# Fitting a minibinder to a glutaredoxin

The starting design is a helical minibinder that rests its third, fourth and fifth helices against the target, a glutaredoxin from Heterotremata.

Target: MLETVGQVVVYSIAGCPHCLAAKKTLRDSGVPFIDVPVDRFPSVQNWLQEKTGQTSVPQIFFNETFVGGNDSLQRAIKDEEEWNKLLSDIQTNEPKEGALNIPHPSEATDAAVPRISPN

Starting design: PEEAIRELLELADEFARNPEAMSVEEFKERASRLARAVEDDVDRGVELFYRINDYALNHGGEEDHREVIEALEDILLEDMPLEIVERGLELFQ

Predicted structure:
Amino acid sequence: MLETVGQVVVYSIAGCPHCLAAKKTLRDSGVPFIDVPVDRFPSVQNWLQEKTGQTSVPQIFFNETFVGGNDSLQRAIKDEEEWNKLLSDIQTNEPKEGALNIPHPSEATDAAVPRISPN
Amino acid sequence: PEEAIRELLELADEFARNPEAMSVEEFKERASRLARAVEDDVDRGVELFYRINDYALNHGGEEDHREVIEALEDILLEDMPLEIVERGLELFQ
């Protein structure tokens, strides 16, 4: 598992194969991440749409950098220069205030908890 | 190996119908053993990936299936090789 001071967030929904593939890719790369199921957090879903202009999932962030969806993540990993920049950023920098929206579990429409990649 | 996939989905249906008979932890342990039974068989692993995601799509709007779906997805994350997930994803294009 990579030691990080930054945050990686995957905005997802239940039953999303591309979301699962992205999360699996990050886990196997040793990258810790937070899974935010936006279908349970309407305010986060609205925030995300305002921030990126996109309604599709997954939407993946490394700190303030919007990587995109699973296809974008796969391309980023294959681009050594881009991947090393993403990894270096989360190893050395915290996200700017307001760059990410990680909800408290009590804000869910039910008692959902954002999931952290296990190690 | 086809038996393991069928048994896993039957276990998921049983858990969804009667969650009081089995804890989430017990379900995950039993389902994970069945998933690992096919981990060395790429074709069966791809079938398992497809079947779990299809289950989640068919039941994703049903609150009483939320816990079992989350557990199934955790099993894919924990027990399924990335190669199998990548190949399985092609089925949803």
């Amino acid at each position: 598992m990579l030691e990080t001071v930054g945050q990686v967030v995957v905005y997802s929904i239940a039953g999303c194969p591309h979301c699962l593939a992205a999360k699996k890719t990050l886990r196997d790369s040793g990258v810790p991440f937070i899974d935010v199921p936006v279908d349970r957090f309407p305010s986060v879903q609205n925030w995300l749409q305002e921030k990126t202009g996109q309604t599709s999932v997954p939407q993946i962030f490394f700190n303030e950098t919007f990587v995109g969806g699973n296809d974008s993540l796969q391309r980023a990993i294959k681009d050594e220069e881009e991947w090393n920049k993403l990894l270096s950023d989360i190893q050395t920098n915290e996200p700017k205030e307001g760059a990410l929206n990680i909800p408290h579990p009590s804000e869910a429409t039910d008692a959902a908890v954002p999931r952290i990649s296990p190690n | 190996p086809e038996e393991a996939i069928r048994e896993l989905l039957e276990l998921a249906d049983e858990f969804a119908r009667n969650p009081e008979a089995m804890s989430v932890e017990e379900f995950k342990e039993r389902a994970s053993r069945l998933a690992r039974a096919v981990e060395d068989d790429v074709d069966r692993g791809v079938e398992l990936f497809y079947r779990i995601n299809d289950y989640a799509l068919n039941h994703g709007g049903e609150e009483d299936h939320r816990e079992v779906i989350e557990a199934l997805e955790d099993i894919l994350l924990e027990d399924m090789p990335l190669e199998i997930v990548e190949r399985g994803l092609e089925l949803f294009q």

Binder F49, N53, L89 and F92 gather around target P17, while binder L76 and L77 cover target L20. Binder R66 sits near a like charge, target R40. All structures and binding effects here are computed, not measured.

Each mutant is compared with the parent sequence, the best design so far.

## 1. E70L

Problem: Is E70L predicted to weaken or strengthen association with the target?

Solution: It weakens it. Binder E70, in helix 4, has no steady target contact, and the leucine mutant cannot be placed on the target with confidence, so contacts offer no explanation.

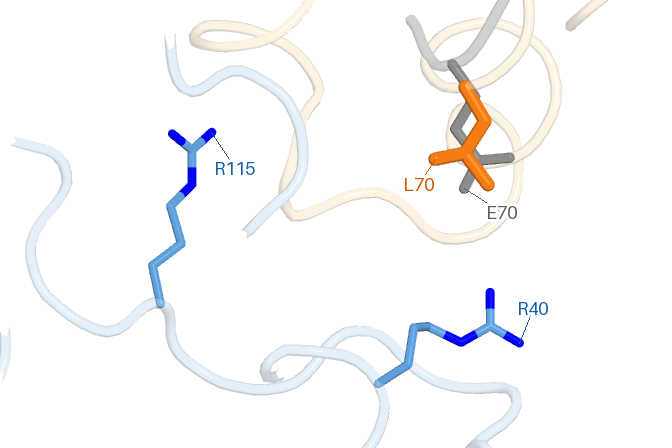
Binder E70L with target R40 and R115; close-ups show the old side chain gray, the new one orange and target residues blue. In every panel, a dashed line is a polar contact in that particular model; a bond that most other predictions lack is treated as absent in the text.

## 2. E73D

Problem: Should E73D go into affinity maturation?

Solution: Yes; it is predicted to boost binding greatly, and joins the parent sequence. In helix 4, glutamate hydrogen-bonds to the backbone of target G15. Aspartate instead touches target A14 and forms a salt bridge with target K23. Binder A56, I69 and E70 also gain contacts, suggesting that the shorter acid lets the binder sit closer.

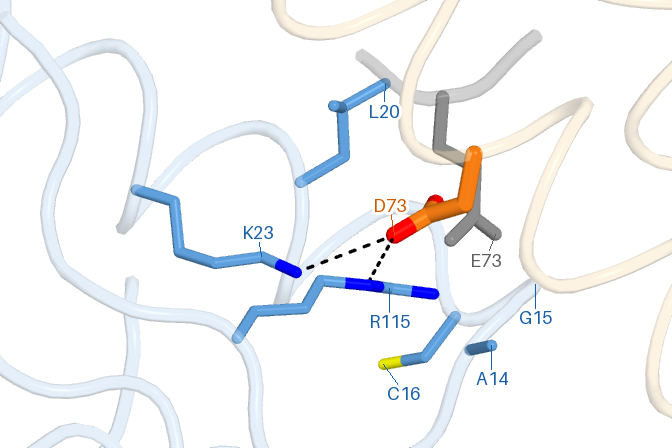
Binder E73D with target A14, G15, L20 and K23.

## 3. E70Y

Problem: Does E70Y improve predicted binding over the parent sequence?

Solution: No, it declines sharply. Binder E70 now forms a salt bridge with target R40. Tyrosine lies against target A14, P37 and R40 and hydrogen-bonds to target D39, but these contacts apparently cannot replace the charge pair.

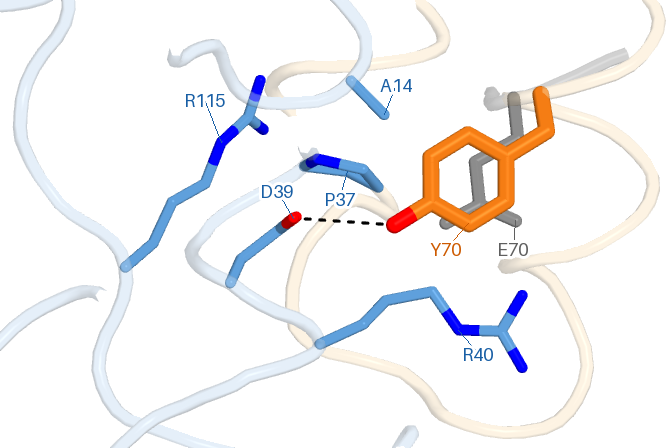
Binder E70Y with target A14, P37, D39 and R40.

## 4. L57F

Problem: True or false: L57F strengthens predicted binding.

Solution: False; it is essentially unchanged, and leucine stays. Neither side chain makes steady target contact from this helix 3 position.

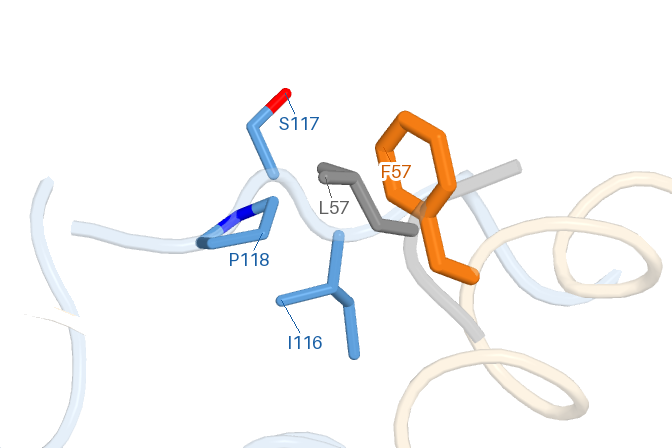
Binder L57F with target I116, S117 and P118.

## 5. E78D

Problem: For predicted binding, is E78D better, worse or a tie?

Solution: A tie, so glutamate stays. Either acid reaches from helix 4 to pair with target R27, so length seems to matter little here.

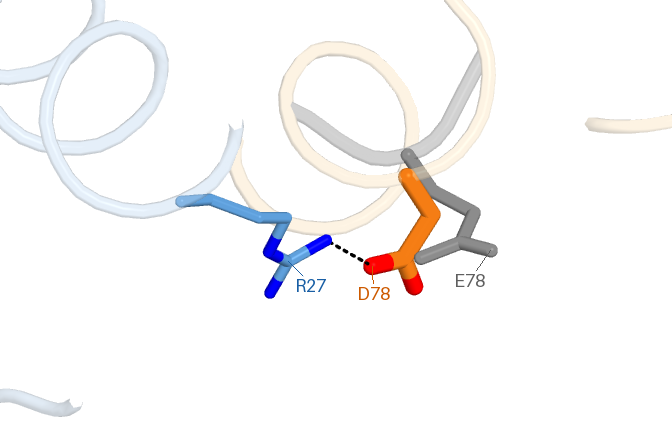
Binder E78D with target R27.

## 6. I69K

Problem: Is binding expected to get worse or better with I69K?

Solution: Worse, most likely. Isoleucine in helix 4 rests against target A14, which lysine only grazes. Binder E70 also loses A14, and binder D73 loses its bridge to target K23. A flexible, charged chain probably suits this small nonpolar spot poorly.

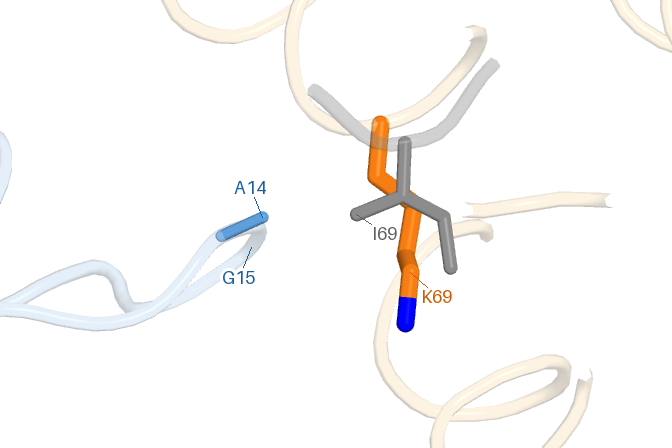
Binder I69K with target A14 and G15.

## 7. N53Q, L76A and E78H

Problem: Do N53Q, L76A and E78H together weaken or strengthen the modelled association?

Solution: They weaken it. Binder Q53 in helix 3 still touches target P17. In helix 4, A76 keeps target L20 and adds a backbone hydrogen bond to target K24, while H78 touches target R27 without the salt bridge. Lost charge or bulk could be responsible, but no single substitution can be blamed.

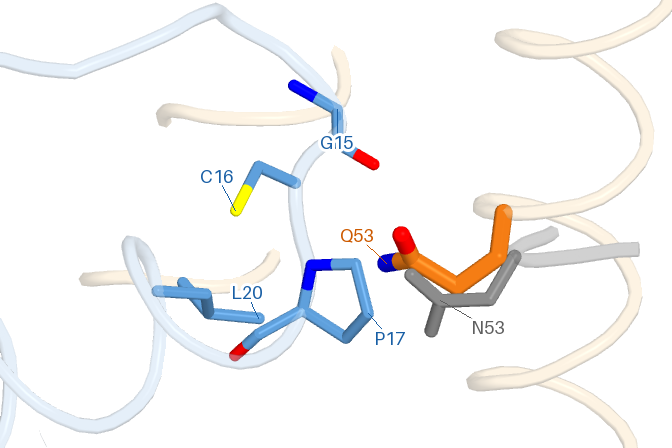
Binder N53Q with target G15, C16, P17 and L20.

## 8. G60A

Problem: Does G60A belong in an affinity-maturation round?

Solution: Yes; it is predicted to boost binding, and is carried forward. Neither residue steadily touches the target from this loop. Alanine may stiffen the backbone, and binder E70 no longer sits near the like-charged target D39, but the cause is uncertain.

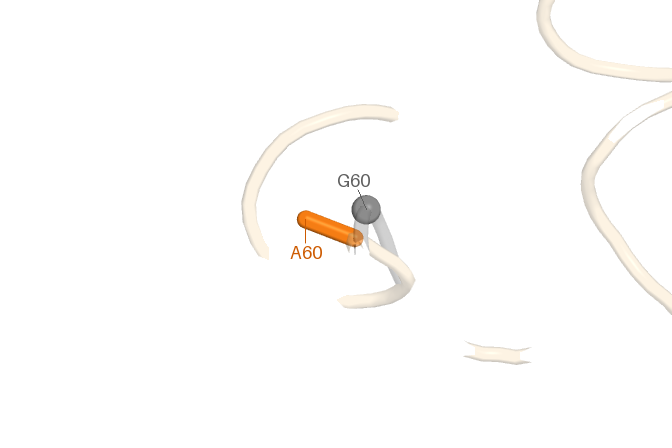
Binder G60A, with no target residue close enough to draw.

## 9. E70L

Problem: Against the current parent sequence, does E70L improve predicted binding?

Solution: No, it falls steeply. Leucine keeps the contact with target A14 but cannot pair with target R40, and binder D73 loses its bridge to target K23. A new bridge from binder R66 to target D39 apparently does not compensate. As with tyrosine, removing the acid seems costly.

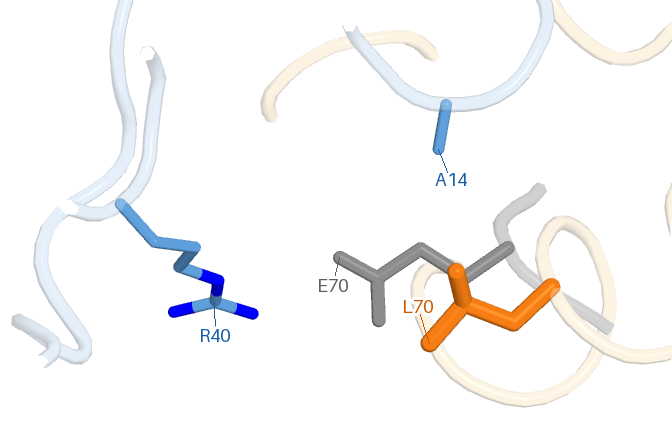
Binder E70L with target A14 and R40.

## 10. L89A

Problem: True or false: L89A strengthens modelled binding.

Solution: True, and alanine enters the parent sequence. Leucine in helix 5 touches target P17 and H18; alanine touches only P17. Meanwhile binder D73 gains target L20 and a hydrogen bond to the target G15 backbone, and binder V85 gains target K24. Less bulk may let the neighbours settle in.

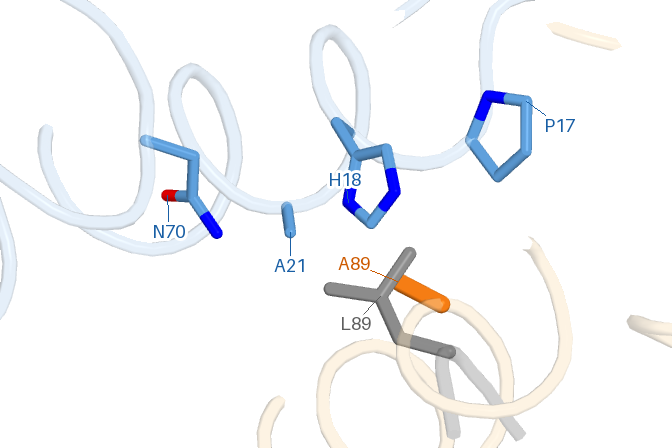
Binder L89A with target P17, H18, A21 and N70.

## 11. N53V, L57F and E86R

Problem: For predicted binding, is the N53V, L57F and E86R mutant better, worse or a tie?

Solution: Better, and all three are kept. Binder V53 retains target P17, and R86 in helix 5, like the glutamate before it, only brushes target T25 and Q74. Binder F57 now lies along the target's tail from R115 to P118, with a backbone hydrogen bond to R115. Binder G61 and R66 also engage target V113, and R66 pairs with target D39.

The tail contacts may explain the gain, but L57F alone tied in an earlier parent sequence, so credit goes to the combination.

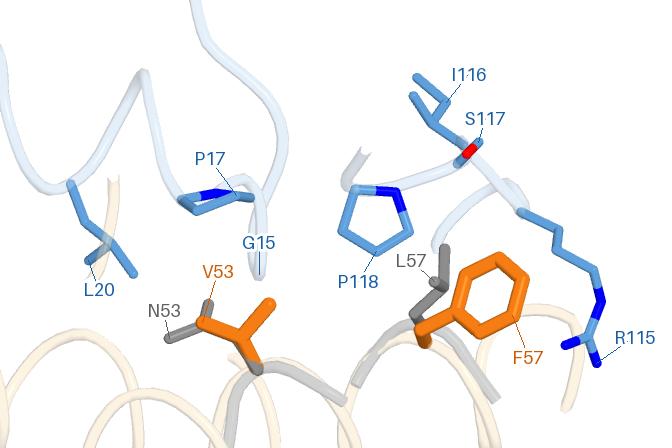
Binder N53V and L57F with target P17, L20 and R115 to P118.

## 12. F57W

Problem: Does F57W make predicted binding worse or better?

Solution: Most likely neither, so phenylalanine stays. Tryptophan covers the same target residues, R115 to P118, and keeps the backbone hydrogen bond. The larger ring seems to add nothing.

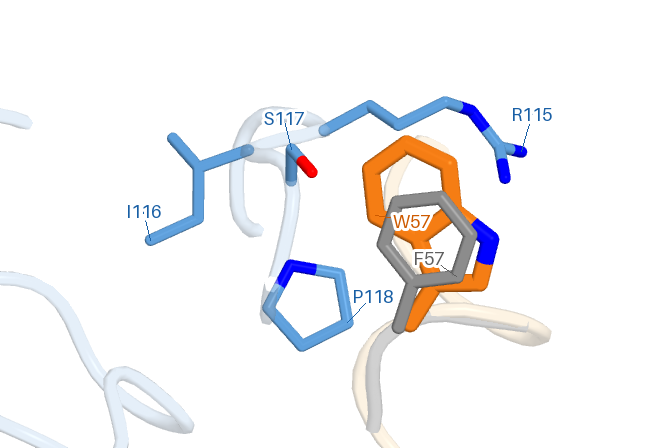
Binder F57W with target R115, I116, S117 and P118.

## 13. L77Y

Problem: Does L77Y weaken or strengthen the computed association?

Solution: It does neither, and leucine stays. Tyrosine in helix 4 gives up target L20, reaches target R27 and F33, and keeps target K23 and K24. Binder D73 regains its bridge to K23, but binder G61 and R66 lose target V113. Gains and losses appear to cancel.

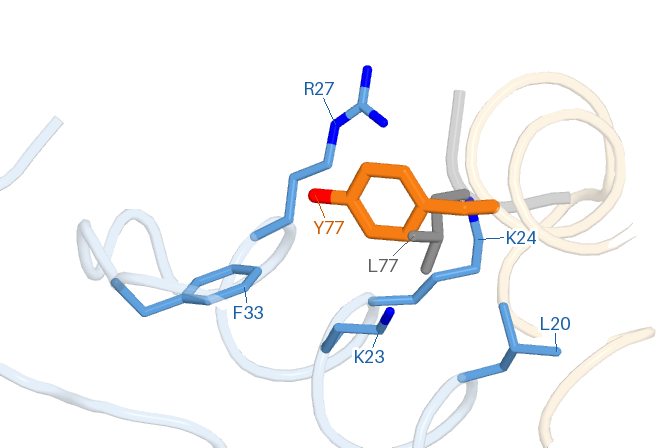
Binder L77Y with target L20, K23, K24, R27 and F33.

## 14. V85Y

Problem: Should V85Y go forward to affinity maturation?

Solution: No; it is predicted to undermine binding severely. Both residues touch target L20, A21 and K24 from helix 5, but with tyrosine, binder G61, R66 and I69 all lose target V113. The ring may be too large for this spot, shifting the binder away from the tail.

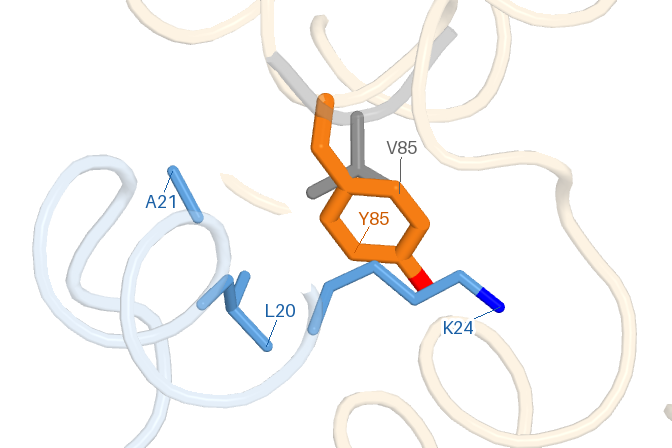
Binder V85Y with target L20, A21 and K24.

## 15. A89L

Problem: Is predicted binding improved by A89L?

Solution: No, it drops markedly. Leucine touches target P17 just as alanine does, but binder R66 and I69 lose target V113, and binder D73 loses target L20. Although binder L76 and E78 regain contacts, this reversal supports the idea that position 89 has little room.

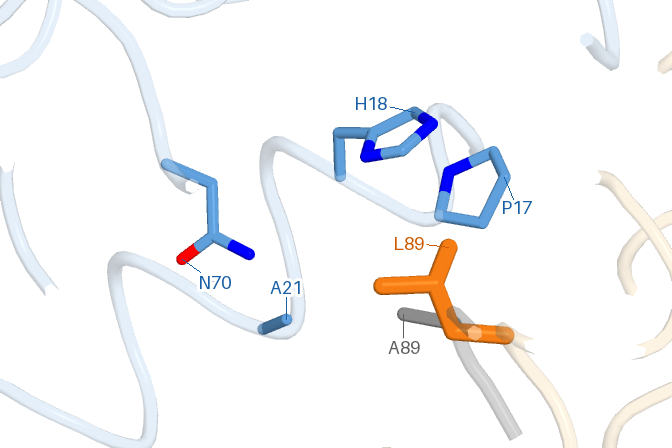
Binder A89L with target P17, H18, A21 and N70.

## 16. D73L

Problem: True or false: D73L strengthens computed binding.

Solution: False; it gets much weaker. Leucine touches target A14, G15 and L20 but cannot make aspartate's hydrogen bond to the G15 backbone. Binder V53, A60 and G61 also lose contacts. Since glutamate made that bond yet fared far worse than aspartate, the site probably needs both polarity and short reach.

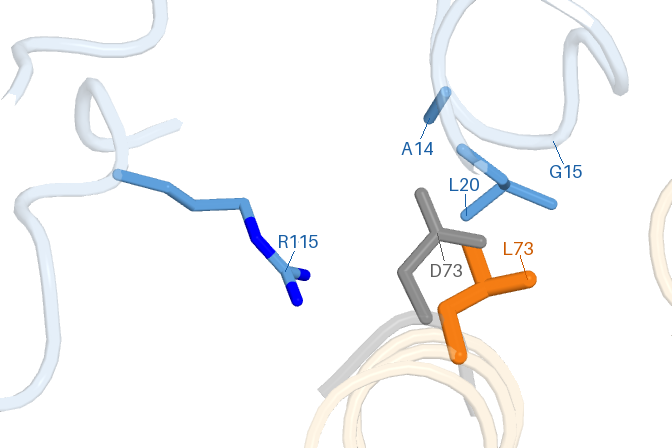
Binder D73L with target A14, G15, L20 and R115.

## 17. L82K

Problem: For predicted binding, is L82K better, worse or a tie?

Solution: Far worse. Leucine in helix 5 covers target K24, T25 and D28. Lysine loses T25 and forms no salt bridge with D28, while binder L77 loses target L20. Poorer nonpolar packing and a positive charge beside K24 may both contribute.

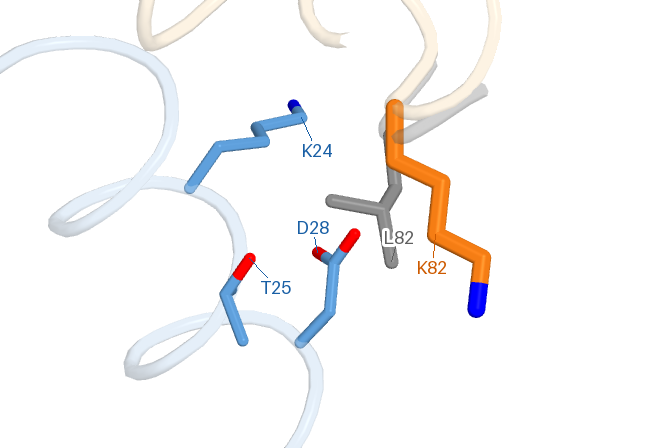
Binder L82K with target K24, T25 and D28.

## 18. L77I

Problem: Is binding expected to worsen or improve with L77I?

Solution: Most likely neither, so leucine stays. Isoleucine keeps target L20, K23 and the backbone hydrogen bond to target K24, though it no longer packs against K24. That bond survives with leucine, tyrosine and isoleucine, which may explain the tolerance.

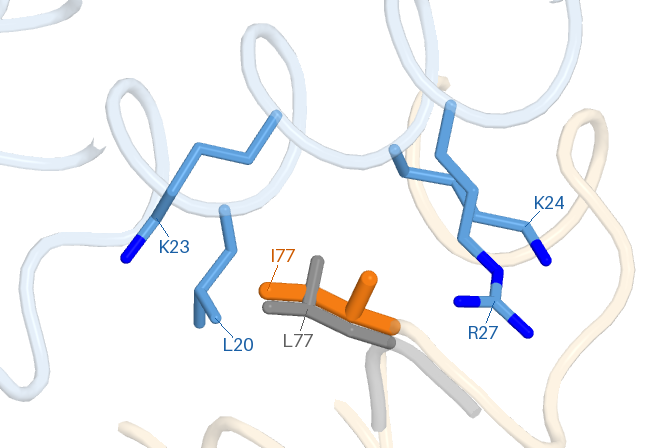
Binder L77I with target L20, K23, K24 and R27.

## What this target wants

The best design comes from mutant 11 and carries N53V, L57F, G60A, E73D, E86R and L89A. It is predicted to bind far better than the starting design, with a confidently modelled interface.

Final design: PEEAIRELLELADEFARNPEAMSVEEFKERASRLARAVEDDVDRGVELFYRIVDYAFNHAGEEDHREVIEALDDILLEDMPLEIVRRGAELFQ

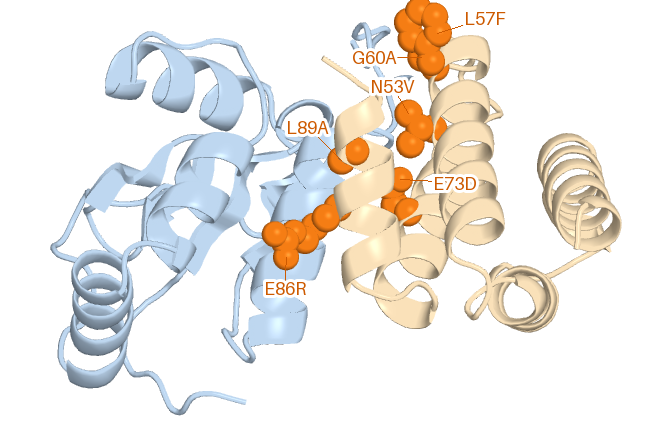
The final complex, with the target pale blue, the binder pale orange and side chains that differ from the start as orange spheres.

The predictions favor a close nonpolar fit along the target helix from P17 to D28. Binder F49, V53, A89 and F92 surround target P17, with L77, L82 and V85 further along. Position 89 prefers alanine, 85 valine and 82 leucine, while 77 accepts several large, uncharged side chains.

Beside the target's A14 and G15 loop, they favor nonpolar I69 and a short acid at binder position 73, along with glutamate at 70 facing target R40. Binder F57, or equally tryptophan, meets the target's tail, as do A60, G61 and R66.

The substitutions predicted to harm binding, and so to avoid, are added bulk at binder positions 85 and 89, lysine at 69 or 82, and loss of the acid at 70 or 73.